# Minibinder mutations against a Clostridium DUF2577 domain-containing protein

The target was a DUF2577 domain-containing protein from Clostridium.

Target sequence: MDDYRVGFAKMFNDRNNVDSPQFQIGKVVSLNPLKISISDGAAYFTEGQNLKVCETLKIMTGSIVINGESQTFSITRNLNVNDEVLCFPLNKKYFIAFDKV

Starting binder sequence: SLLEAAEALKKLVEELEEAVNSGDYSPEVQHRFKSLKEVLEIIEEDLEEDEDLSEEDEKSVREILEYVKEKLQKIANQ

Computed backbone of the complex, before any changes:
């Protein structure tokens, strides 16, 4: 069902309203530690300094049923330089990065 | 600000609820649910540590987070 995926992407693109940003698109500029740029390089946020990174950005988890029993899995989500991530300011010091576009 | 963060979380959770109510239980929706639960936990932790927030803003944030918790629990029970 692609309509629901389009809906999620559309809600992230609704930032075209002036003066009502709720979350921003950051671009990955380096890894290990994760570093993102905001506003085309106007600001940089680095994991462990001023960026909190949700574990769910790095790991996809889920469950699968085998013979009526639920089993869990986890898979590393690979981020690459120039990938886009969803983020927003948390407070005066930190941004949160929580998902991939 | 923390109020803006809570409002962003609220909007994301409402959109997740719409997807779930329309029957979308894809791996991506399941993953977003877990992501938003983690965001909630981070905002809650910061709320307890933030001493600069006005009493009015703190009340508003707590009301939003309570609403978000109820929505996430409802989604989890589906």
């Amino acid at each position: 069902m692609d309509d629901y995926r389009v809906g999620f992407a559309k809600m992230f693109n609704d930032r075209n309203n002036v003066d009502s940003p709720q979350f921003q698109i950051g671009k990955v500029v380096s890894l290990n530690p994760l570093k993102i740029s905001i506003s085309d390089g106007a600001a940089y946020f680095t994991e462990g300094q001023n960026l909190k990174v949700c574990e769910t950005l790095k790991i996809m988890t889920g469950s699968i049923v085998i013979n009526g029993e639920s089993q869990t899995f986890s898979i590393t989500r690979n981020l690459n330089v120039n990938d886009e991530v969803l983020c927003f300011p948390l407070n005066k010091k930190y941004f949160i990065a929580f998902d991939k576009v | 600000s923390l109020l803006e963060a809570a409002e962003a979380l609220k909007k994301l959770v409402e959109e997740l609820e719409e997807a779930v109510n329309s029957g979308d239980y894809s791996p991506e929706v399941q993953h977003r649910f877990k992501s938003l639960k983690e965001v909630l936990e981070i905002i809650e932790e910061d709320l307890e540590e933030d001493e600069d927030l006005s009493e009015e803003d703190e009340k508003s944030v707590r009301e939003i987070l309570e609403y978000v918790k109820e929505k996430l629990q409802k989604i989890a029970n589906q």

All structures, and every gain, loss or preservation of binding, were computed rather than measured.

## Helix 1 near target Met11

The first variant carried p.Glu15Trp, at a binder glutamate that rested against target Met11. It was predicted to diminish binding, so the starting sequence remained the working design. No reliable binding mode emerged; the bulky indole may have been hard to accommodate.

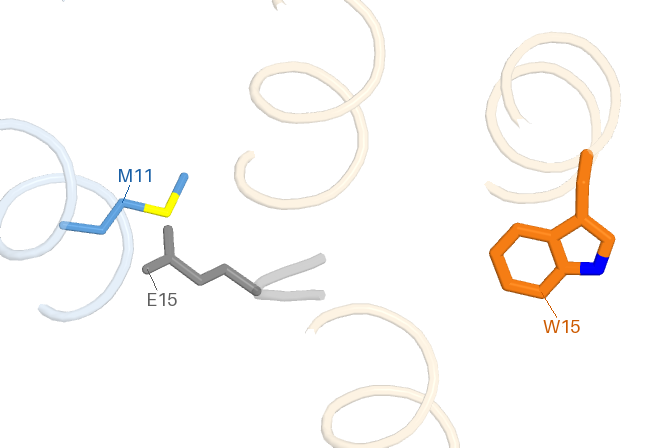
The p.Glu15Trp variant laid onto the earlier pose, with the old side chain gray, the new one orange and target Met11 blue. Each close-up shows one of several predicted models, with close polar atoms joined by dashes; a bond that most other predictions lack is treated as absent in the text.

## Helix 2 and its neighbours

In p.His31Phe + p.Arg32Gln, the binder's histidine had hydrogen-bonded to target Arg77 and the Thr56 backbone, and its arginine had formed a salt bridge with target Asp99. The pair was predicted to be strongly deleterious. The binder could not be placed with confidence, perhaps because phenylalanine cannot make those hydrogen bonds and glutamine carries no charge.

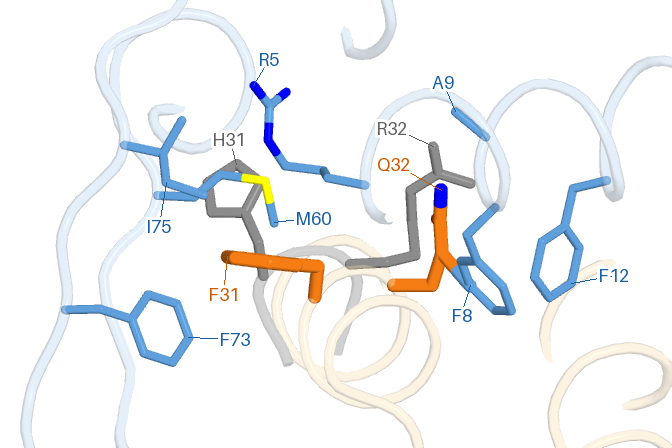
The p.His31Phe + p.Arg32Gln sites with target Arg5, Phe8, Phe12, Met60 and Phe73.

The variant p.Leu12Phe + p.His31Ile changed the same histidine and a helix 1 leucine lying against target Phe23 and Phe98. It was predicted to diminish binding. Its pose was uncertain, and either crowding by the new ring or loss of the histidine's polar contacts could have been responsible.

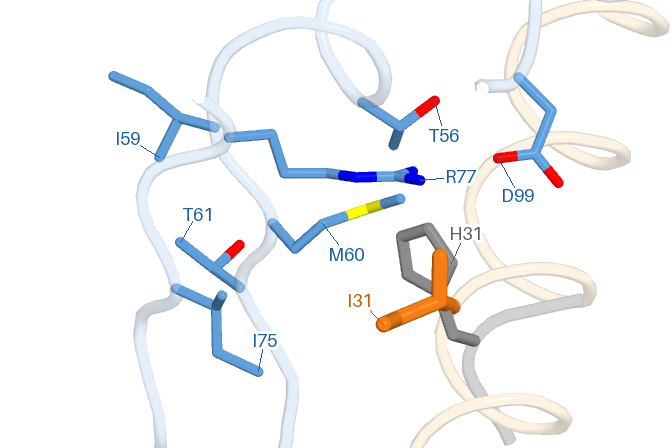
A close-up of p.His31Ile with target Thr56, Met60, Arg77 and Asp99.

Next came p.Pro27Tyr + p.Glu38Arg. Binder Pro27 had only grazed target Met60, whereas binder Glu38 had hydrogen-bonded to the backbone of target Glu55 and Thr56. Predicted binding fell sharply, and no dependable pose was found. Backbone amides suit a hydrogen-bond acceptor such as carboxylate, so arginine was plausibly a poor substitute.

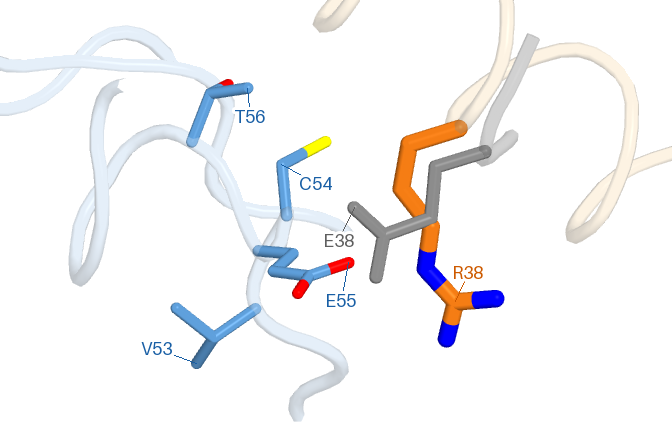
The p.Glu38Arg mutation beside target Val53, Cys54, Glu55 and Thr56.

With p.Ser35Asn + p.Ile42Glu, the binder exchanged a serine that hydrogen-bonded to target Thr56 and the Phe98 backbone, and an isoleucine that leaned on target Ile96. This was predicted to be highly deleterious. The complex was unresolved, but burying a charge beside a hydrophobic residue was one likely cost.

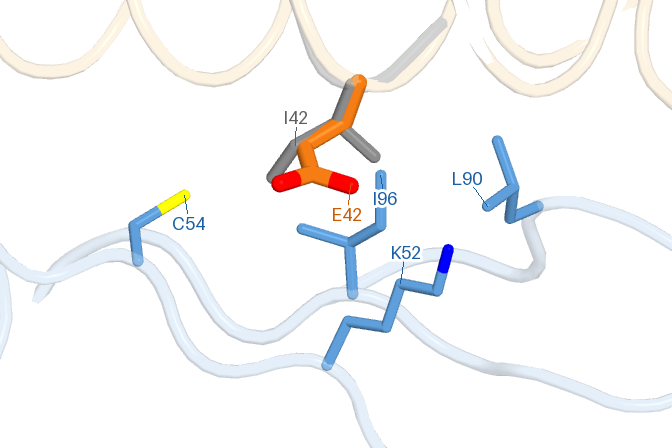
The p.Ile42Glu mutation, laid onto the earlier pose, with target Lys52, Cys54, Leu90 and Ile96.

The combination p.Leu12Phe + p.Lys34Asn + p.Ser35Ala + p.Ile42Gln revisited three of those contacts and altered binder Lys34, which had hydrogen-bonded to the backbone of target Thr61. It was predicted to diminish binding greatly and gave no trustworthy pose. A polar residue facing target Ile96 was again a suspect, though nothing isolated it.

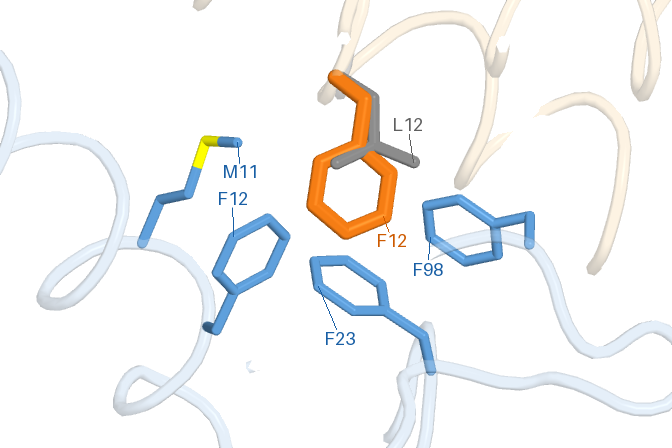
The p.Leu12Phe mutation, laid onto the earlier pose, with target Met11, Phe12, Phe23 and Phe98.

In p.Asp24Gly + p.Lys34Asn + p.Ile42Leu + p.Asp52Ala, two binder loop residues changed alongside the partners of target Thr61 and Ile96. Binder Asp24 had brushed target Tyr4, and binder Asp52 had no lasting contact. The set was predicted to be deleterious. Binder Asn34 and Leu42 kept their predecessors' contacts, but the salt bridge from binder Arg32 to target Asp99 disappeared, which may have contributed.

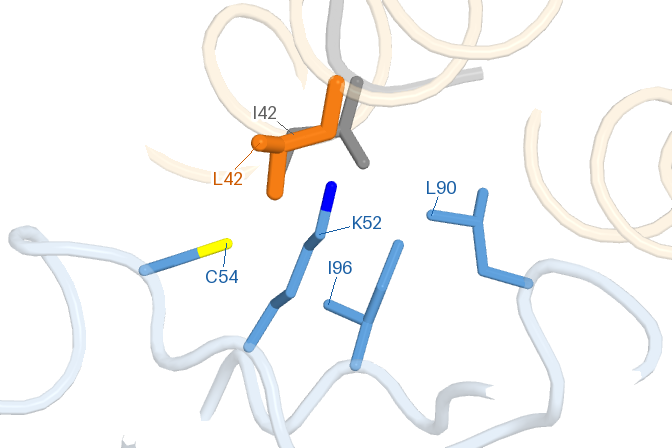
A view of p.Ile42Leu with target Lys52, Cys54, Leu90 and Ile96.

## The surface around target Phe88

Of the binder residues changed in p.Ala5Tyr + p.Ala19Leu + p.Ser22Trp + p.Asp52Tyr, only Ala5 had steady partners, target Phe88 and Leu90. The variant was predicted to diminish binding. Its placement was doubtful, and tyrosine may have been too large for the space the alanine occupied.

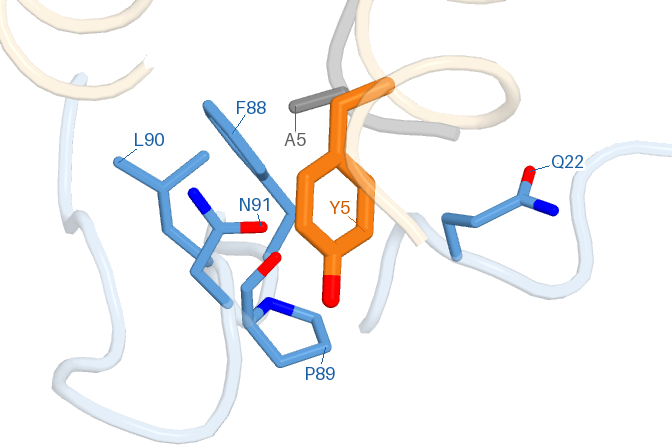
The p.Ala5Tyr mutation with target Gln22, Phe88, Pro89, Leu90 and Asn91.

The single mutation p.Val39Ile enlarged a helix 2 side chain that sat on target Phe88 and Phe98. It was predicted to boost binding and entered the working design. The isoleucine kept both contacts and also reached target Ile96, suggesting that one extra carbon filled the hydrophobic patch more completely. Among other adjustments, binder Pro27 met target Phe73, and binder Gln30 hydrogen-bonded to the backbone of target Ser63.

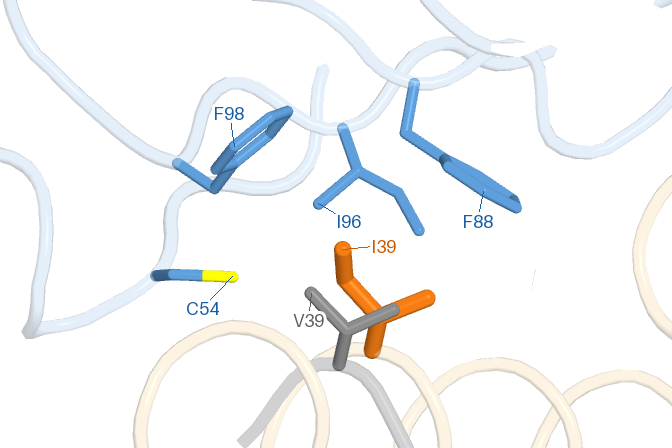
A close-up of p.Val39Ile with target Cys54, Phe88, Ile96 and Phe98.

## The ends of helix 2

The variant p.Glu7Tyr + p.Pro27Phe replaced a binder glutamate with no steady partner and the proline touching target Phe73. It was predicted to be beneficial, and both mutations were carried forward. In a shifted pose, binder Phe27 spread across target Met60, Thr61, Gly62, Ile64, Phe73 and Ile75. Binder Tyr7 made no stable contact, so the phenyl ring's coverage of these strands was the likelier cause, although neither mutation was tested alone.

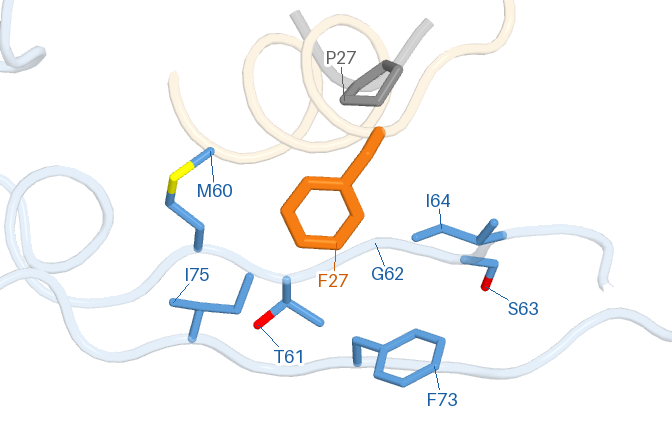
The p.Pro27Phe mutation with target Met60, Gly62, Ile64, Phe73 and Ile75.

At the helix's other end, p.Asp46Ala removed a side chain that touched target Leu90 and hydrogen-bonded to target Asn91. The change was predicted to be neutral and was not kept. Alanine still reached target Leu90, which suggested that the lost hydrogen bond had offered little net benefit.

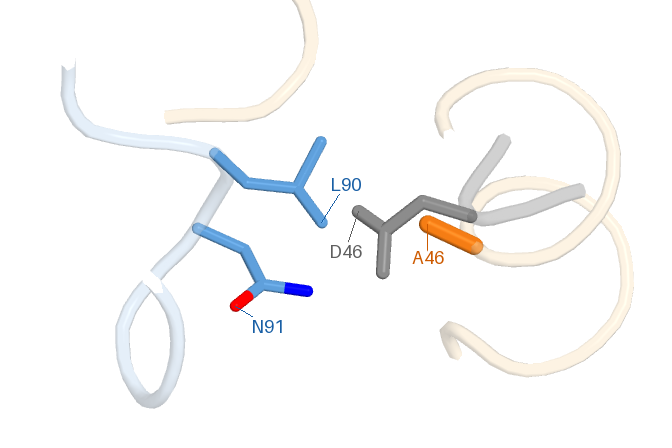
The p.Asp46Ala site beside target Leu90 and Asn91.

## The face formed by both helices

In p.Ser1Leu + p.Gln30His + p.His31Leu + p.Glu38Asn, the binder's serine had skimmed the target loop around Leu90. The other three residues had hydrogen-bonded to the target backbone, the glutamine at Ser63, the histidine at Thr56, and the glutamate at Glu55 and Thr56. The variant was predicted to be severely deleterious. No convincing complex was modelled, possibly because several directional contacts were disturbed together.

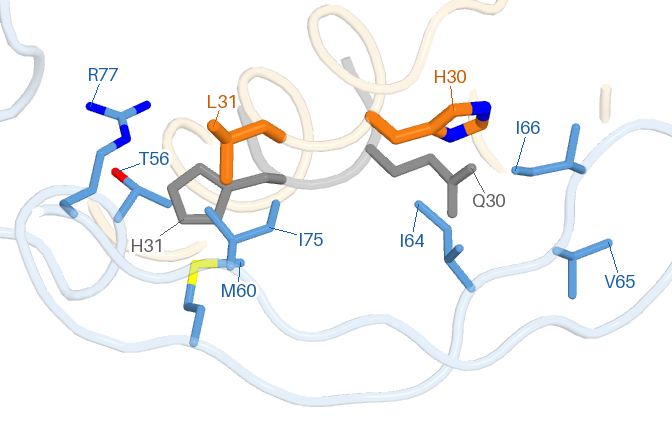
The p.Gln30His + p.His31Leu sites with target Thr56, Met60, Ile64 and Arg77.

The set p.Leu2Tyr + p.Ala5Asp + p.Leu12Phe + p.Glu38Lys altered that glutamate and three helix 1 residues that together covered target Leu90, Phe88, Phe23 and Phe98. It was predicted to diminish binding. The binder shifted, and its Tyr2 and Asp5 gained hydrogen bonds to target Asn91, while its Phe12 met target Met11, Phe12 and Phe23. Binder Lys38 scarcely reached the target, so losing the carboxylate's hydrogen bonds may have outweighed those additions.

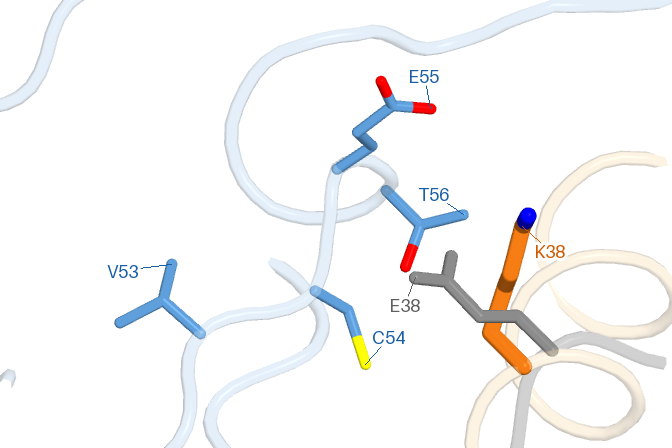
A view of p.Glu38Lys with target Val53, Cys54, Glu55 and Thr56.

With p.Glu15Val + p.Glu18His + p.Phe27Val + p.Ile43Gln, the main contact at stake was the binder's ring on the target strands around Met60 and Phe73; the other residues touched the target faintly or not steadily. A large loss of binding was predicted. The pose could not be established, but valine probably covered much less of that surface.

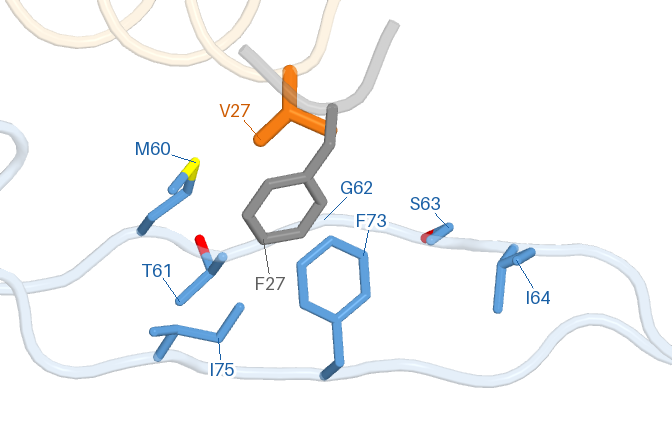
The p.Phe27Val mutation with target Met60, Gly62, Ile64, Phe73 and Ile75.

## The loop after helix 2 and the patch around target Phe98

The mutation p.Asp50Glu lengthened a binder loop residue that had no consistent target contact. It was predicted to be neutral, leaving the working design unchanged. Glutamate kept the charge and likewise found no partner, which probably explained the result.

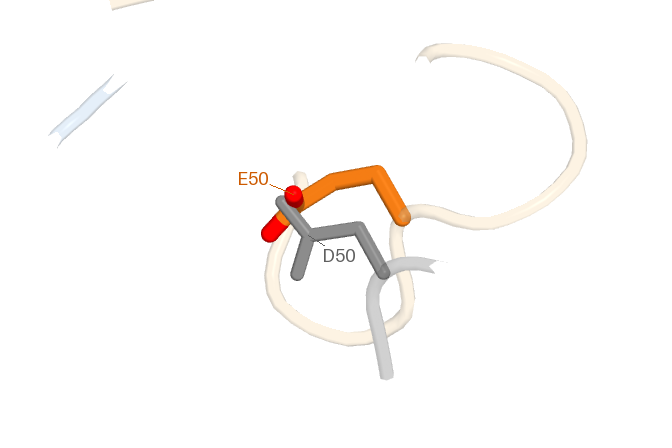
A close-up of p.Asp50Glu, with no target residue near enough to draw.

In p.Glu4Ser + p.Ala19Arg + p.Ser35Met + p.Glu58Arg, binder Ser35 had hydrogen-bonded to target Thr56, binder Glu4 had grazed target Pro89, and the others lacked steady contacts. The variant was predicted to boost binding and became the working design. Binder Met35 settled against target Phe98 and Asp99, and binder Ser4 against target Gln22, while neither arginine engaged the target. Binder Tyr7 and Lys11 also reached target Pro21 and Phe23, respectively. Methionine's nonpolar packing may have more than repaid the lost hydrogen bond, but the gain belonged to the four mutations together.

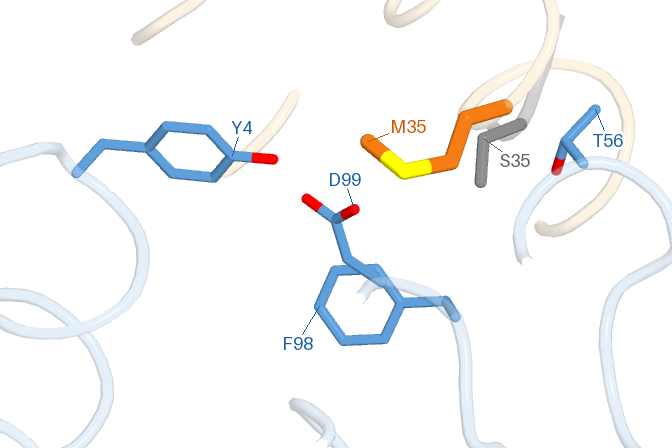
The p.Ser35Met mutation with target Tyr4, Thr56, Phe98 and Asp99.

The variant p.Ala8Gly + p.Phe27Tyr + p.Met35Asp + p.Ile39Leu changed the binder's alanine on target Pro21, Phe23 and Phe88, its ring near target Phe73, and two residues on target Phe98. It was predicted to diminish binding markedly, and no credible pose remained. Glycine could have loosened helix 1, and aspartate would have put a charge beside an aromatic ring, but the individual effects could not be separated.

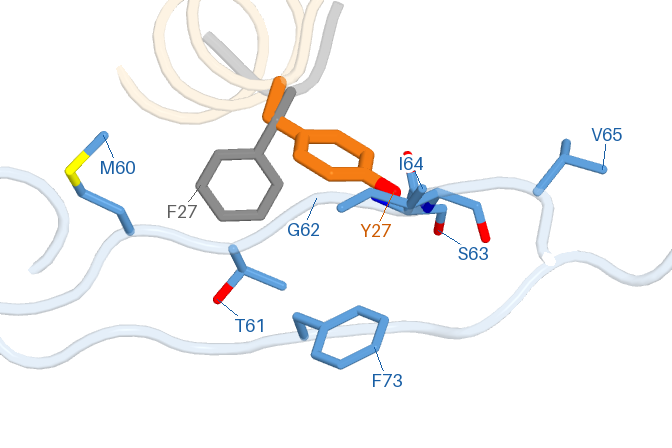
The p.Phe27Tyr mutation, laid onto the earlier pose, with target Met60, Gly62, Ile64 and Phe73.

For p.Ala5Ile + p.Leu12Val + p.Asp46His + p.Asp50Ala, the broadest contact belonged to binder Leu12, which lay among target Tyr4, Phe8, Phe23 and Phe98. Binder Ala5 and Asp46 both touched target Leu90, and binder Asp50 brushed target Asn91. The combination was predicted to be strongly deleterious. The pose moved, leaving binder Val12 in only glancing contact with target Met11, although binder Ile5 and His46 found new partners. Withdrawal from the aromatic cluster was a plausible cause.

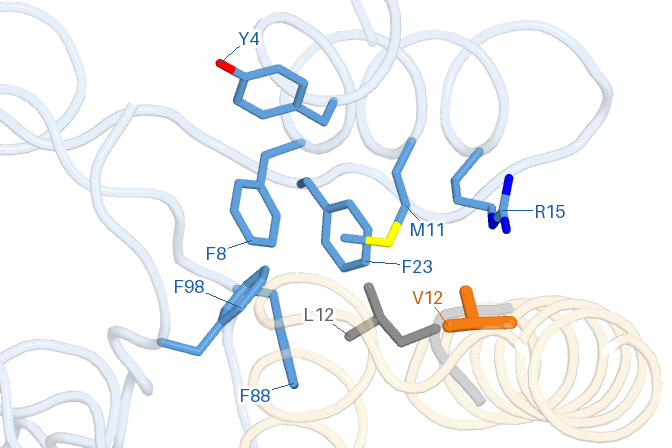
A view of p.Leu12Val with target Tyr4, Phe8, Met11, Phe23 and Phe98.

The pair p.Arg32Ile + p.Asp52Glu changed two charged binder residues. In the working design, the arginine lay against target Tyr4, near the like charge of target Arg5, and the aspartate formed a salt bridge with target Lys92. The variant was predicted to diminish binding greatly. Binder Ile32 still touched target Tyr4, but binder Glu52 did not keep the salt bridge, and binder Tyr7 and Lys11 lost target Pro21 and Phe23. These changes did not clearly explain so large a drop.

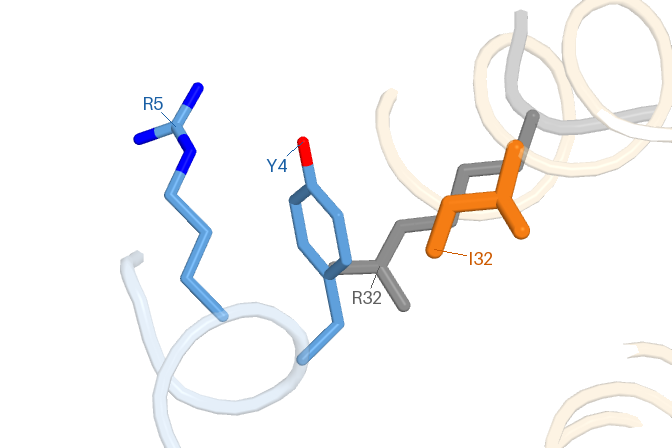
The p.Arg32Ile mutation beside target Tyr4 and Arg5.

## The whole interface

The best design combined p.Glu4Ser + p.Glu7Tyr + p.Ala19Arg + p.Pro27Phe + p.Ser35Met + p.Val39Ile + p.Glu58Arg. It was predicted to bind far better than the starting design, with a confidently modelled interface.

Final binder sequence: SLLSAAYALKKLVEELEERVNSGDYSFEVQHRFKMLKEILEIIEEDLEEDEDLSEEDRKSVREILEYVKEKLQKIANQ

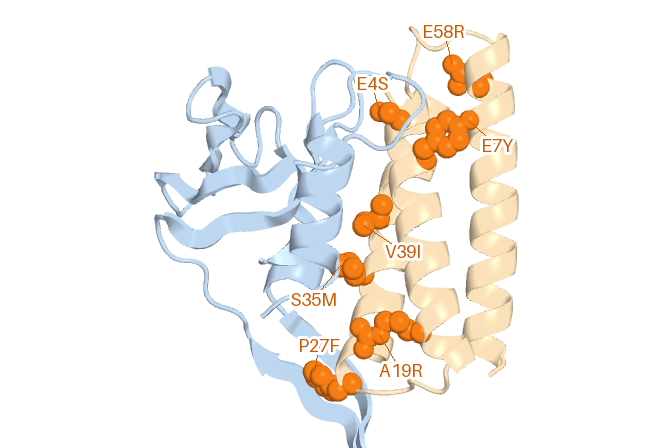
The final complex, with the target pale blue, the binder pale orange and side chains differing from the start as orange spheres.

The predictions favored closely fitted hydrophobic side chains on two binder helices. On helix 2, these were phenylalanine at 27 for the target strands around Met60 and Phe73, methionine at 35 and isoleucine at 39 for target Phe98 and its neighbours, and isoleucine at 42 for target Leu90 and Ile96. On helix 1, they favored small alanines at 5 and 8 against target Phe88, and leucine at 12 in the aromatic cluster. Only the gain at binder position 39 was isolated by a single mutation.

Among polar binder residues, the predictions favored keeping Glu38 as an acceptor for the target backbone at Glu55 and Thr56, along with His31, Arg32 and Asp52. Binder position 46 tolerated alanine, and position 50 tolerated glutamate. The changes to avoid, all inferred from combined mutations, were a positive charge at binder position 38, a polar residue at 42, aspartate at 35, larger residues at 5, and valine at 12 or 27. Tryptophan at 15 was disfavored on its own.